The target is a DUF952 domain-containing protein from Pseudomonadota.

Target sequence: MTDETAYKILTAPQFAALQAGRFEGAPVDVADGYIHLSTAAQLDETLAKHFAGQDGLVIAAVPLAPLGEALRWEVSRGGALFPHFYGRLEMRHVSASTALSRDAQGRALLP

Starting binder sequence: SNLSPGERARARLQRNLRALKRALENLAGEIPPGNKRALRKVAELQRKTAAVEAAQDADEDRELLDEFREFYYDRMSGAWDPANQQ

Computed backbone of the complex, before any changes:
């Protein structure tokens, strides 16, 4: 079994709040009651579908094993399982982060 | 806990409604004052949230959260930017 890492897409103000220990979730995380994450395979679709045209995004890598029982894989409306973190995201959960950039094929460059 | 199944369902509903109210306030603070279309949508969702709360309708909170999620992600994609409403 390989270790899996998922990714949080953050605006610059949200990442600043995360670095300061004040991040409580994006509005959609607050509404749903958990932190939305994307796997590497899901990330390009999530960016294209939900974040098209947004500048200043940060991609934060979040290893899943340390999340323990607070990690749940739950079905979205598209039928795929997405990782949801039922906890408070903090910098100690983030293994790497980078400003969003895209390669020649339009794919996000992961940190 | 000492809560019955019906009391637990009502508690979950109230937690979801409180979360949605807070999420809508946070989102409204991110919307520029000149984007009246997006602000009207926030106000609409706030009114629907109050109606669901008044009715204690647990099935409707899930649908309202789905509508909020679609609005939020459409906004993040620029669909609600006045420059893209030409």
């Amino acid at each position: 079994m390989t270790d899996e890492t998922a990714y949080k897409i953050l605006t610059a103000p949200q990442f600043a709040a995360l670095q300061a220990g004040r991040f409580e979730g994006a509005p959609v995380d607050v509404a749903d009651g958990y932190i939305h994450l994307s796997t590497a395979a899901q990330l390009d679709e999530t960016l294209a579908k939900h974040f098209a045209g947004q500048d200043g995004l940060v991609i934060a890598a979040v290893p899943l094993a340390p999340l323990g029982e607070a990690l749940r894989w739950e079905v979205s409306r598209g039928g795929a399982l997405f990782p949801h973190f039922y906890g408070r995201l903090e910098m100690r959960h983030v293994s790497a982060s980078t400003a969003l950039s895209r390669d020649a094929q339009g794919r996000a460059l992961l940190p | 806990s000492n809560l019955s199944p019906g009391e637990r369902a009502r508690a979950r509903l109230q937690r979801n409604l409180r979360a949605l109210k807070r999420a809508l306030e946070n989102l409204a603070g991110e919307i520029p004052p000149g984007n009246k279309r997006a602000l009207r949508k926030v106000a609409e969702l706030q009114r629907k949230t109050a109606a669901v709360e008044a009715a204690q309708d647990a099935d409707e909170d899930r649908e309202l959260l789905d509508e909020f999620r679609e609005f939020y992600y459409d906004r993040m994609s620029g669909a609600w930017d006045p420059a893209n409403q030409q």

All structures and outcomes described here come from model predictions, not from experiments.

## Variant 1: R69V

R69V shortens an arginine in the binder's third helix to valine, and predicted affinity decreases. Neither this variant nor the start can be placed reliably on the target, so contacts cannot explain why. The start remains the running best.

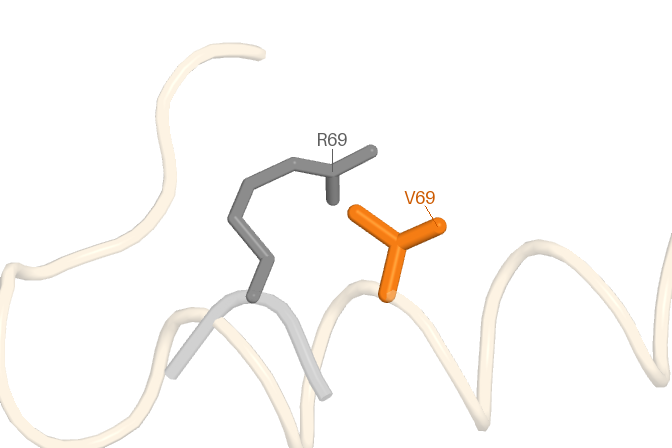
R69V, with the old binder laid onto the new pose, the old side chain gray and the new one orange; target residues, blue in close-ups, are too distant to be drawn. In every panel, a dashed line is a polar contact in that particular model; the text counts only contacts that most of the models share.

## Variant 2: E30V and Y72R

With E30V in helix 1 and Y72R in helix 3, computed binding goes down. The pair removes an acid and trades an aromatic ring for a positive charge, but the binding mode stays uncertain. Neither mutation is kept.

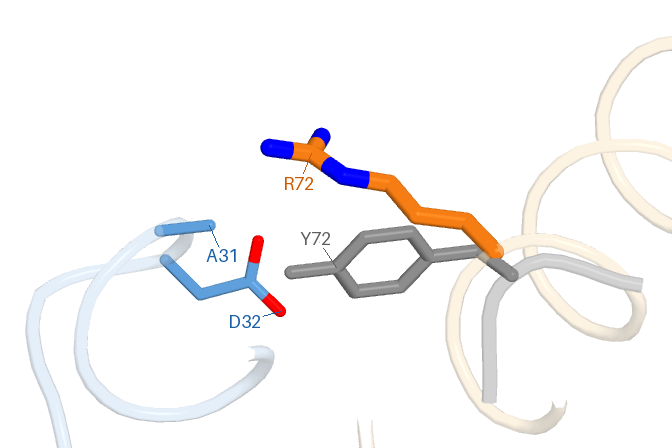
Y72R near target Ala31 and Asp32, with the old binder laid onto the new pose.

## Variant 3: R69Y

R69Y is expected to reduce affinity. Tyrosine, like valine, removes the charge of binder Arg69, which suggests that the charge is useful, though there is no dependable pose to support this. Arginine stays.

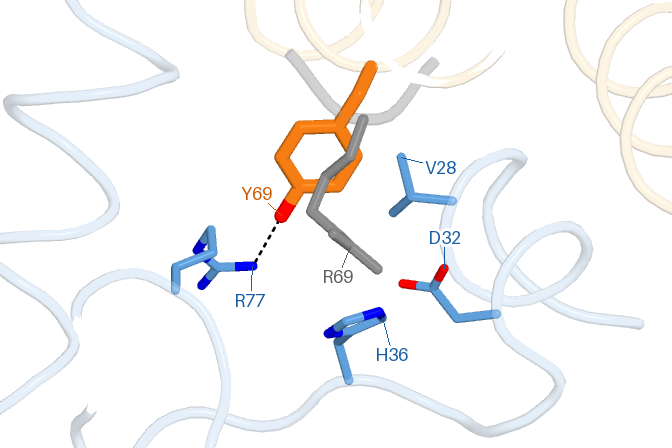
R69Y with target Val28, Asp32, His36 and Arg77.

## Variant 4: N26L

N26L replaces a polar amide in helix 1 with leucine, and predicted affinity increases greatly. The binder now takes a well-defined position, with its Leu26 against target Val30. Leucine probably covers this nonpolar side chain better than asparagine, whose amide is costly to bury, and it also favors a helix more strongly. This variant becomes the running best.

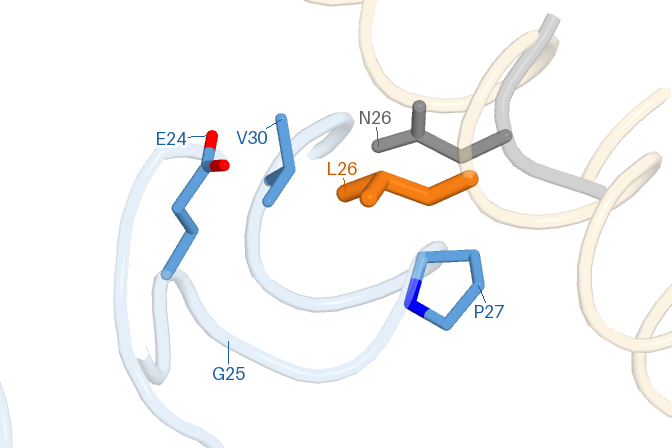
N26L with target Glu24, Gly25, Pro27 and Val30.

## Variant 5: A23Y and M76I

Computed binding goes down sharply with A23Y and M76I. In the running best, binder Ala23 nestles among target Pro27, Val30 and Ala31, while binder Met76 lies against target His50 and Phe51. The variant loses its defined pose. Tyrosine may be too large for the first site and branched isoleucine awkward at the second, but their effects cannot be separated.

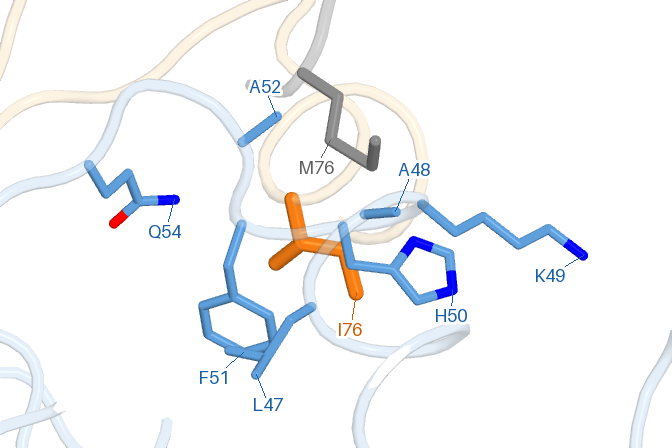
M76I, laid onto the earlier design's pose, with target Leu47, Ala48, Lys49, His50, Phe51, Ala52 and Gln54.

## Variant 6: A19Q and F68S

Together, A19Q and F68S are expected to reduce affinity greatly. Binder Ala19 only grazes target Val30 and Ala31, whereas binder Phe68, in helix 3, covers target Pro27, Val28 and Ala31. After the change, the binder's placement is uncertain. Small, polar serine seems a poor cover for that nonpolar patch, though the glutamine may also contribute.

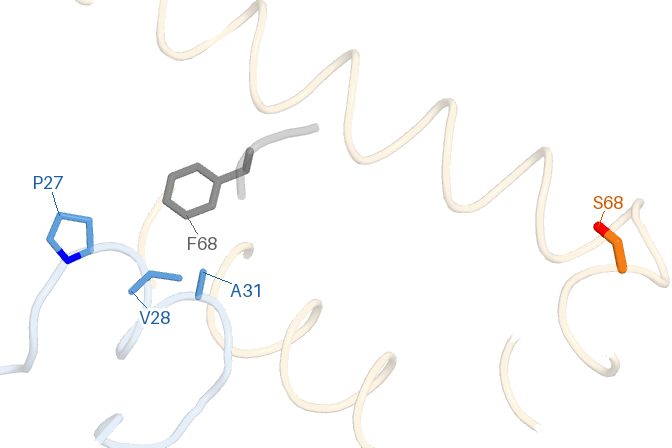
F68S, laid onto the earlier design's pose, with target Pro27, Val28 and Ala31.

## Variant 7: E30A and L65P

Predicted affinity decreases steeply with E30A and L65P. Beforehand, binder Glu30 hydrogen-bonds to target Gln14 and rests on Pro27, and binder Leu65 meets target Ala31. Afterward, no reliable pose remains. Alanine cannot make the side-chain hydrogen bond, and proline, lacking a backbone NH, may distort helix 3. Either could account for the loss.

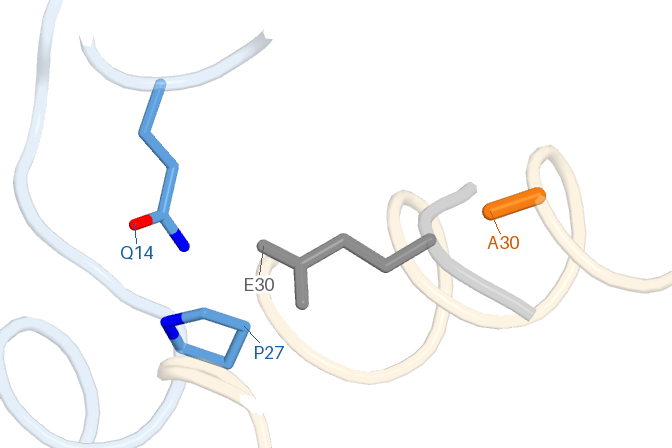
E30A, laid onto the earlier design's pose, with target Gln14 and Pro27.

## Variant 8: L20D and L27F

L20D and L27F both alter helix 1, and computed binding goes down a long way. The contacts do not explain it: binder position 20 still skims target Ala31, and binder position 27 still leans on target Pro27. A new charge or a bulkier ring might instead disturb how the binder's own helices fit together.

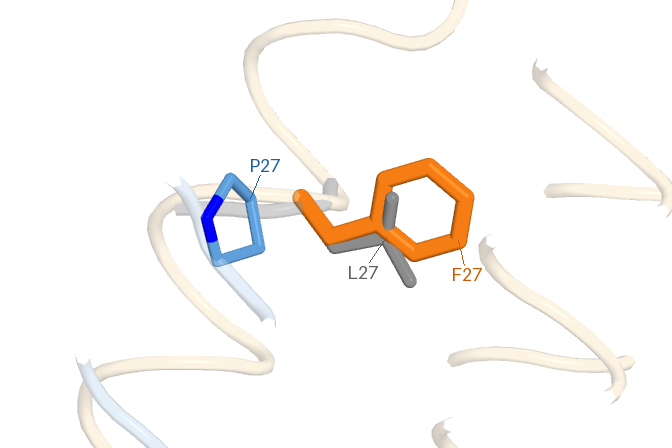
L27F beside target Pro27.

## Variant 9: F68M and Y73T

F68M and Y73T take two aromatic rings from helix 3, and predicted affinity decreases greatly. Binder Phe68 sits against target Pro27, Val28 and Ala31, and binder Tyr73 against target Val28 and His50. Their replacements make only glancing contact, methionine with Pro27 and Ala31, threonine with Lys49 and His50. Neither reaches Val28, so looser packing is a likely cause.

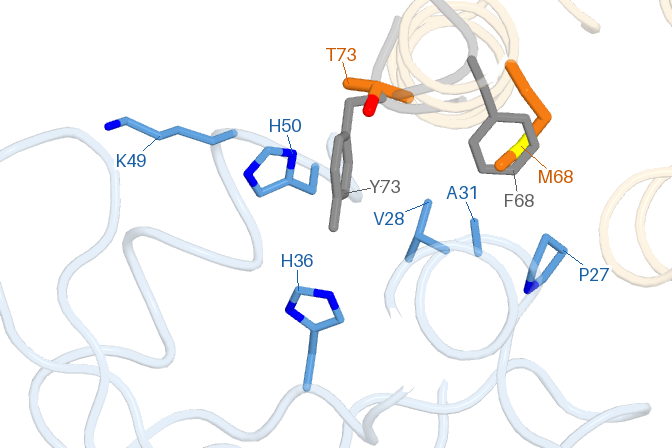
F68M and Y73T with target Pro27, Val28, Ala31, His36, Lys49 and His50.

## Variant 10: A23L and M76L

The pair A23L and M76L is expected to reduce affinity severely. The pose that seats binder Ala23 on target Pro27, Val30 and Ala31, and binder Met76 on target His50 and Phe51, gives way to an uncertain one. As in variant 5, crowding at position 23 or the loss of methionine's flexible shape could be responsible. Neither is tested alone.

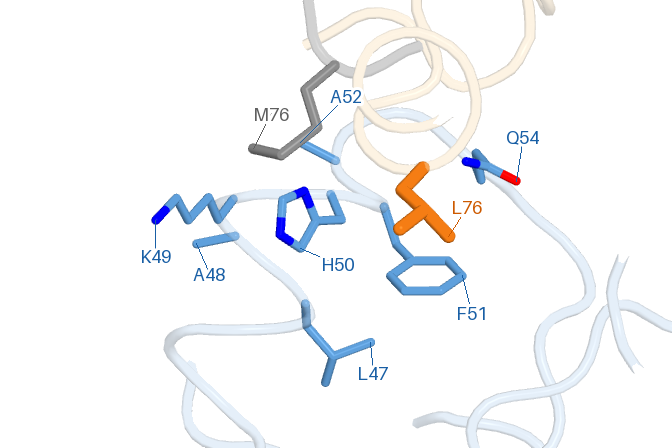
M76L, laid onto the earlier design's pose, with target Leu47 through Ala52 and Gln54.

## Variant 11: L65V

With L65V alone, computed binding goes down. Binder Leu65 reaches target Ala31, whereas the shorter valine loses that contact and only brushes target Asp32. Nonpolar character alone appears insufficient here; leucine's reach, and perhaps its stronger helix preference, seem to matter. The running best still carries only N26L.

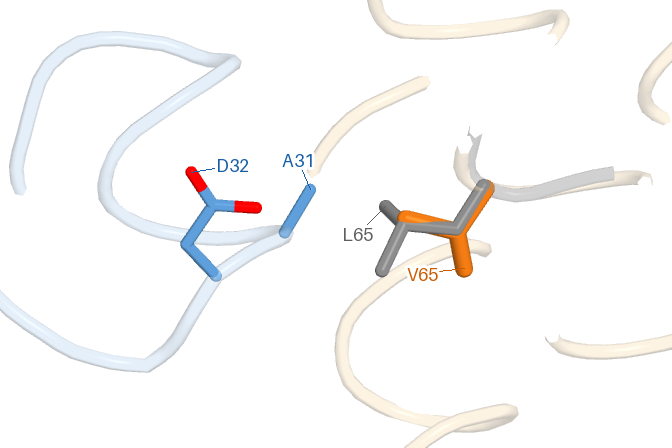
L65V with target Ala31 and Asp32.

## Variant 12: A19N and R75Y

A19N in helix 1 and R75Y in helix 3 are together expected to enhance affinity. Binder Asn19 settles against target Ala31, where alanine made only light contact with Val30 and Ala31. Binder Tyr75, like the arginine before it, just reaches target Gln54. Elsewhere, binder Met76 gains a backbone-to-backbone hydrogen bond with target Gly53, and binder Phe68 loses contact with target Val28.

The binder may be seated a little differently, but neither mutation can be credited alone. Both join N26L in the running best.

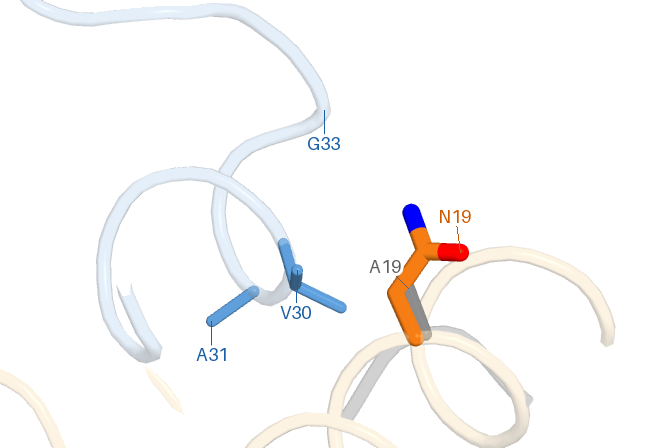
A19N with target Val30, Ala31 and Gly33.

## Variant 13: Y72R

When Y72R is made by itself, predicted affinity decreases sharply. Binder Tyr72 spans target Pro27 and Val28, while arginine keeps only Pro27. Binder Ser77 also loses its backbone hydrogen bonds to target His50 and Gly53. The ring probably suits this nonpolar surface better than a flexible, charged chain, and may help hold the next part of helix 3 in place.

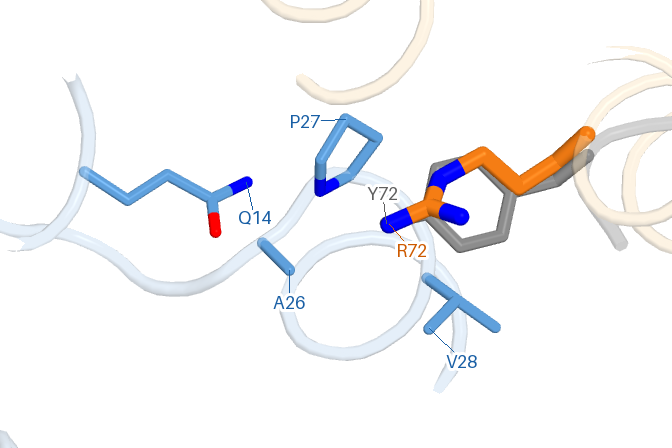
Y72R with target Gln14, Ala26, Pro27 and Val28.

## Variant 14: E30W and R69W

E30W and R69W introduce two tryptophans, and computed binding goes down. Binder Trp30 lies against target Gln14 and Pro27 but lacks glutamate's hydrogen bond to Gln14. Binder Trp69 contacts target Val28 and Arg77, and replaces arginine's salt bridge to target Asp32 with a hydrogen bond. The added bulk apparently does not repay the lost polar interactions. A useful charge at position 69 would also fit variants 1 and 3.

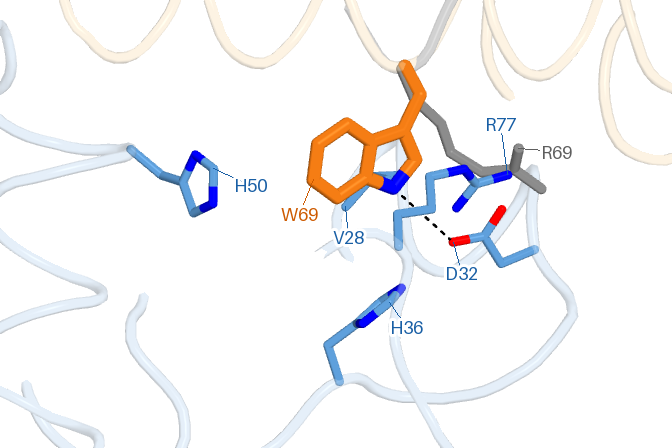
R69W with target Val28, Asp32, His36, His50 and Arg77.

## Variant 15: N19W

N19W leaves predicted affinity about the same. Tryptophan extends the contact from target Ala31 to Asp32 and Gly33, while binder Ser77 loses its backbone hydrogen bond to target His50. The gain and loss may cancel, so touching more of the target need not help. The running best keeps Asn19.

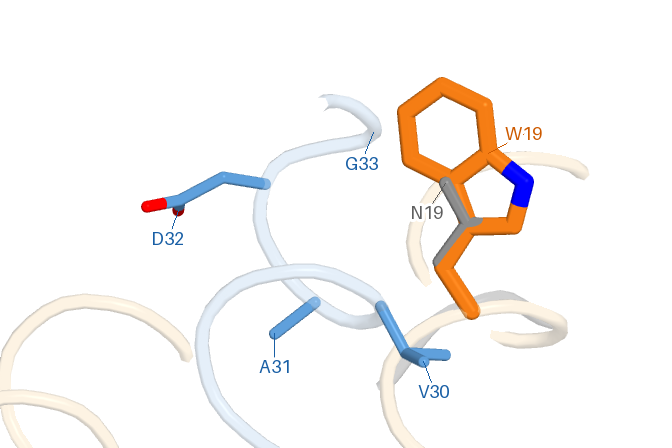
N19W with target Val30, Ala31, Asp32 and Gly33.

## Variant 16: D66E and S77G

With D66E and S77G in helix 3, computed binding is essentially unchanged. Binder Asp66 forms a salt bridge with target Arg77, whereas the longer glutamate finds no stable partner. Binder Gly77 retains serine's hydrogen bonds to target His50 and Gly53, which involve only backbone atoms. The salt bridge and the serine side chain both seem dispensable, unless their effects offset each other. Neither mutation is carried forward.

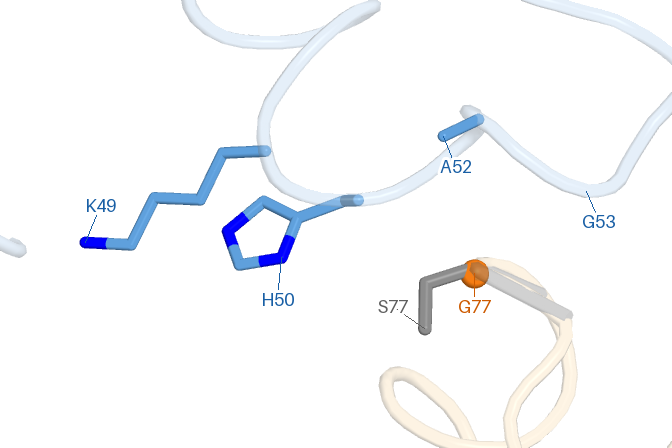
S77G with target Lys49, His50, Ala52 and Gly53.

## The overall best design

The best design is variant 12, carrying A19N, N26L and R75Y, with predicted affinity far above that of the start.

Final binder sequence: SNLSPGERARARLQRNLRNLKRALELLAGEIPPGNKRALRKVAELQRKTAAVEAAQDADEDRELLDEFREFYYDYMSGAWDPANQQ

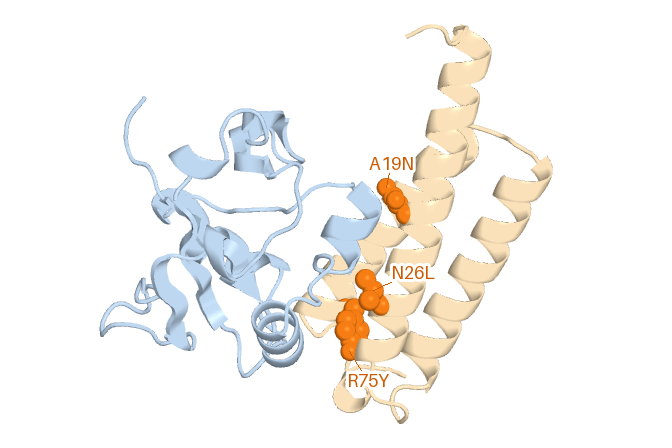
The whole final complex, with the target pale blue, the binder pale orange and the side chains changed by A19N, N26L and R75Y as orange spheres.

## What this target wants from a binder

The predictions favor a binder that covers the nonpolar helical patch of target Pro27, Val28, Val30 and Ala31. On binder helix 1, the clearest preference is leucine over asparagine at position 26, facing target Val30. Alongside it sit a small Ala23 and an aliphatic Leu27, while position 19 accepts asparagine or tryptophan. On helix 3, single mutations support leucine's reach at 65 and tyrosine's ring at 72. Support for aromatic Phe68 and Tyr73 and flexible Met76, as for Ala23 and Leu27, comes only from paired changes.

Around this patch, the modelled interface pairs binder Arg69 with target Asp32, binder Glu30 with target Gln14, and the untested binder Arg22 with target Glu24. The binder's backbone at positions 76 and 77 hydrogen-bonds to target Gly53, and at 77 also to His50.

The predictions argue against removing the charge at binder position 69, shortening Leu65 or putting arginine at 72. Less directly, they disfavor bulk at 23, branching at 76, a charge at 20, proline within helix 3 and loss of the rings at 68 and 73.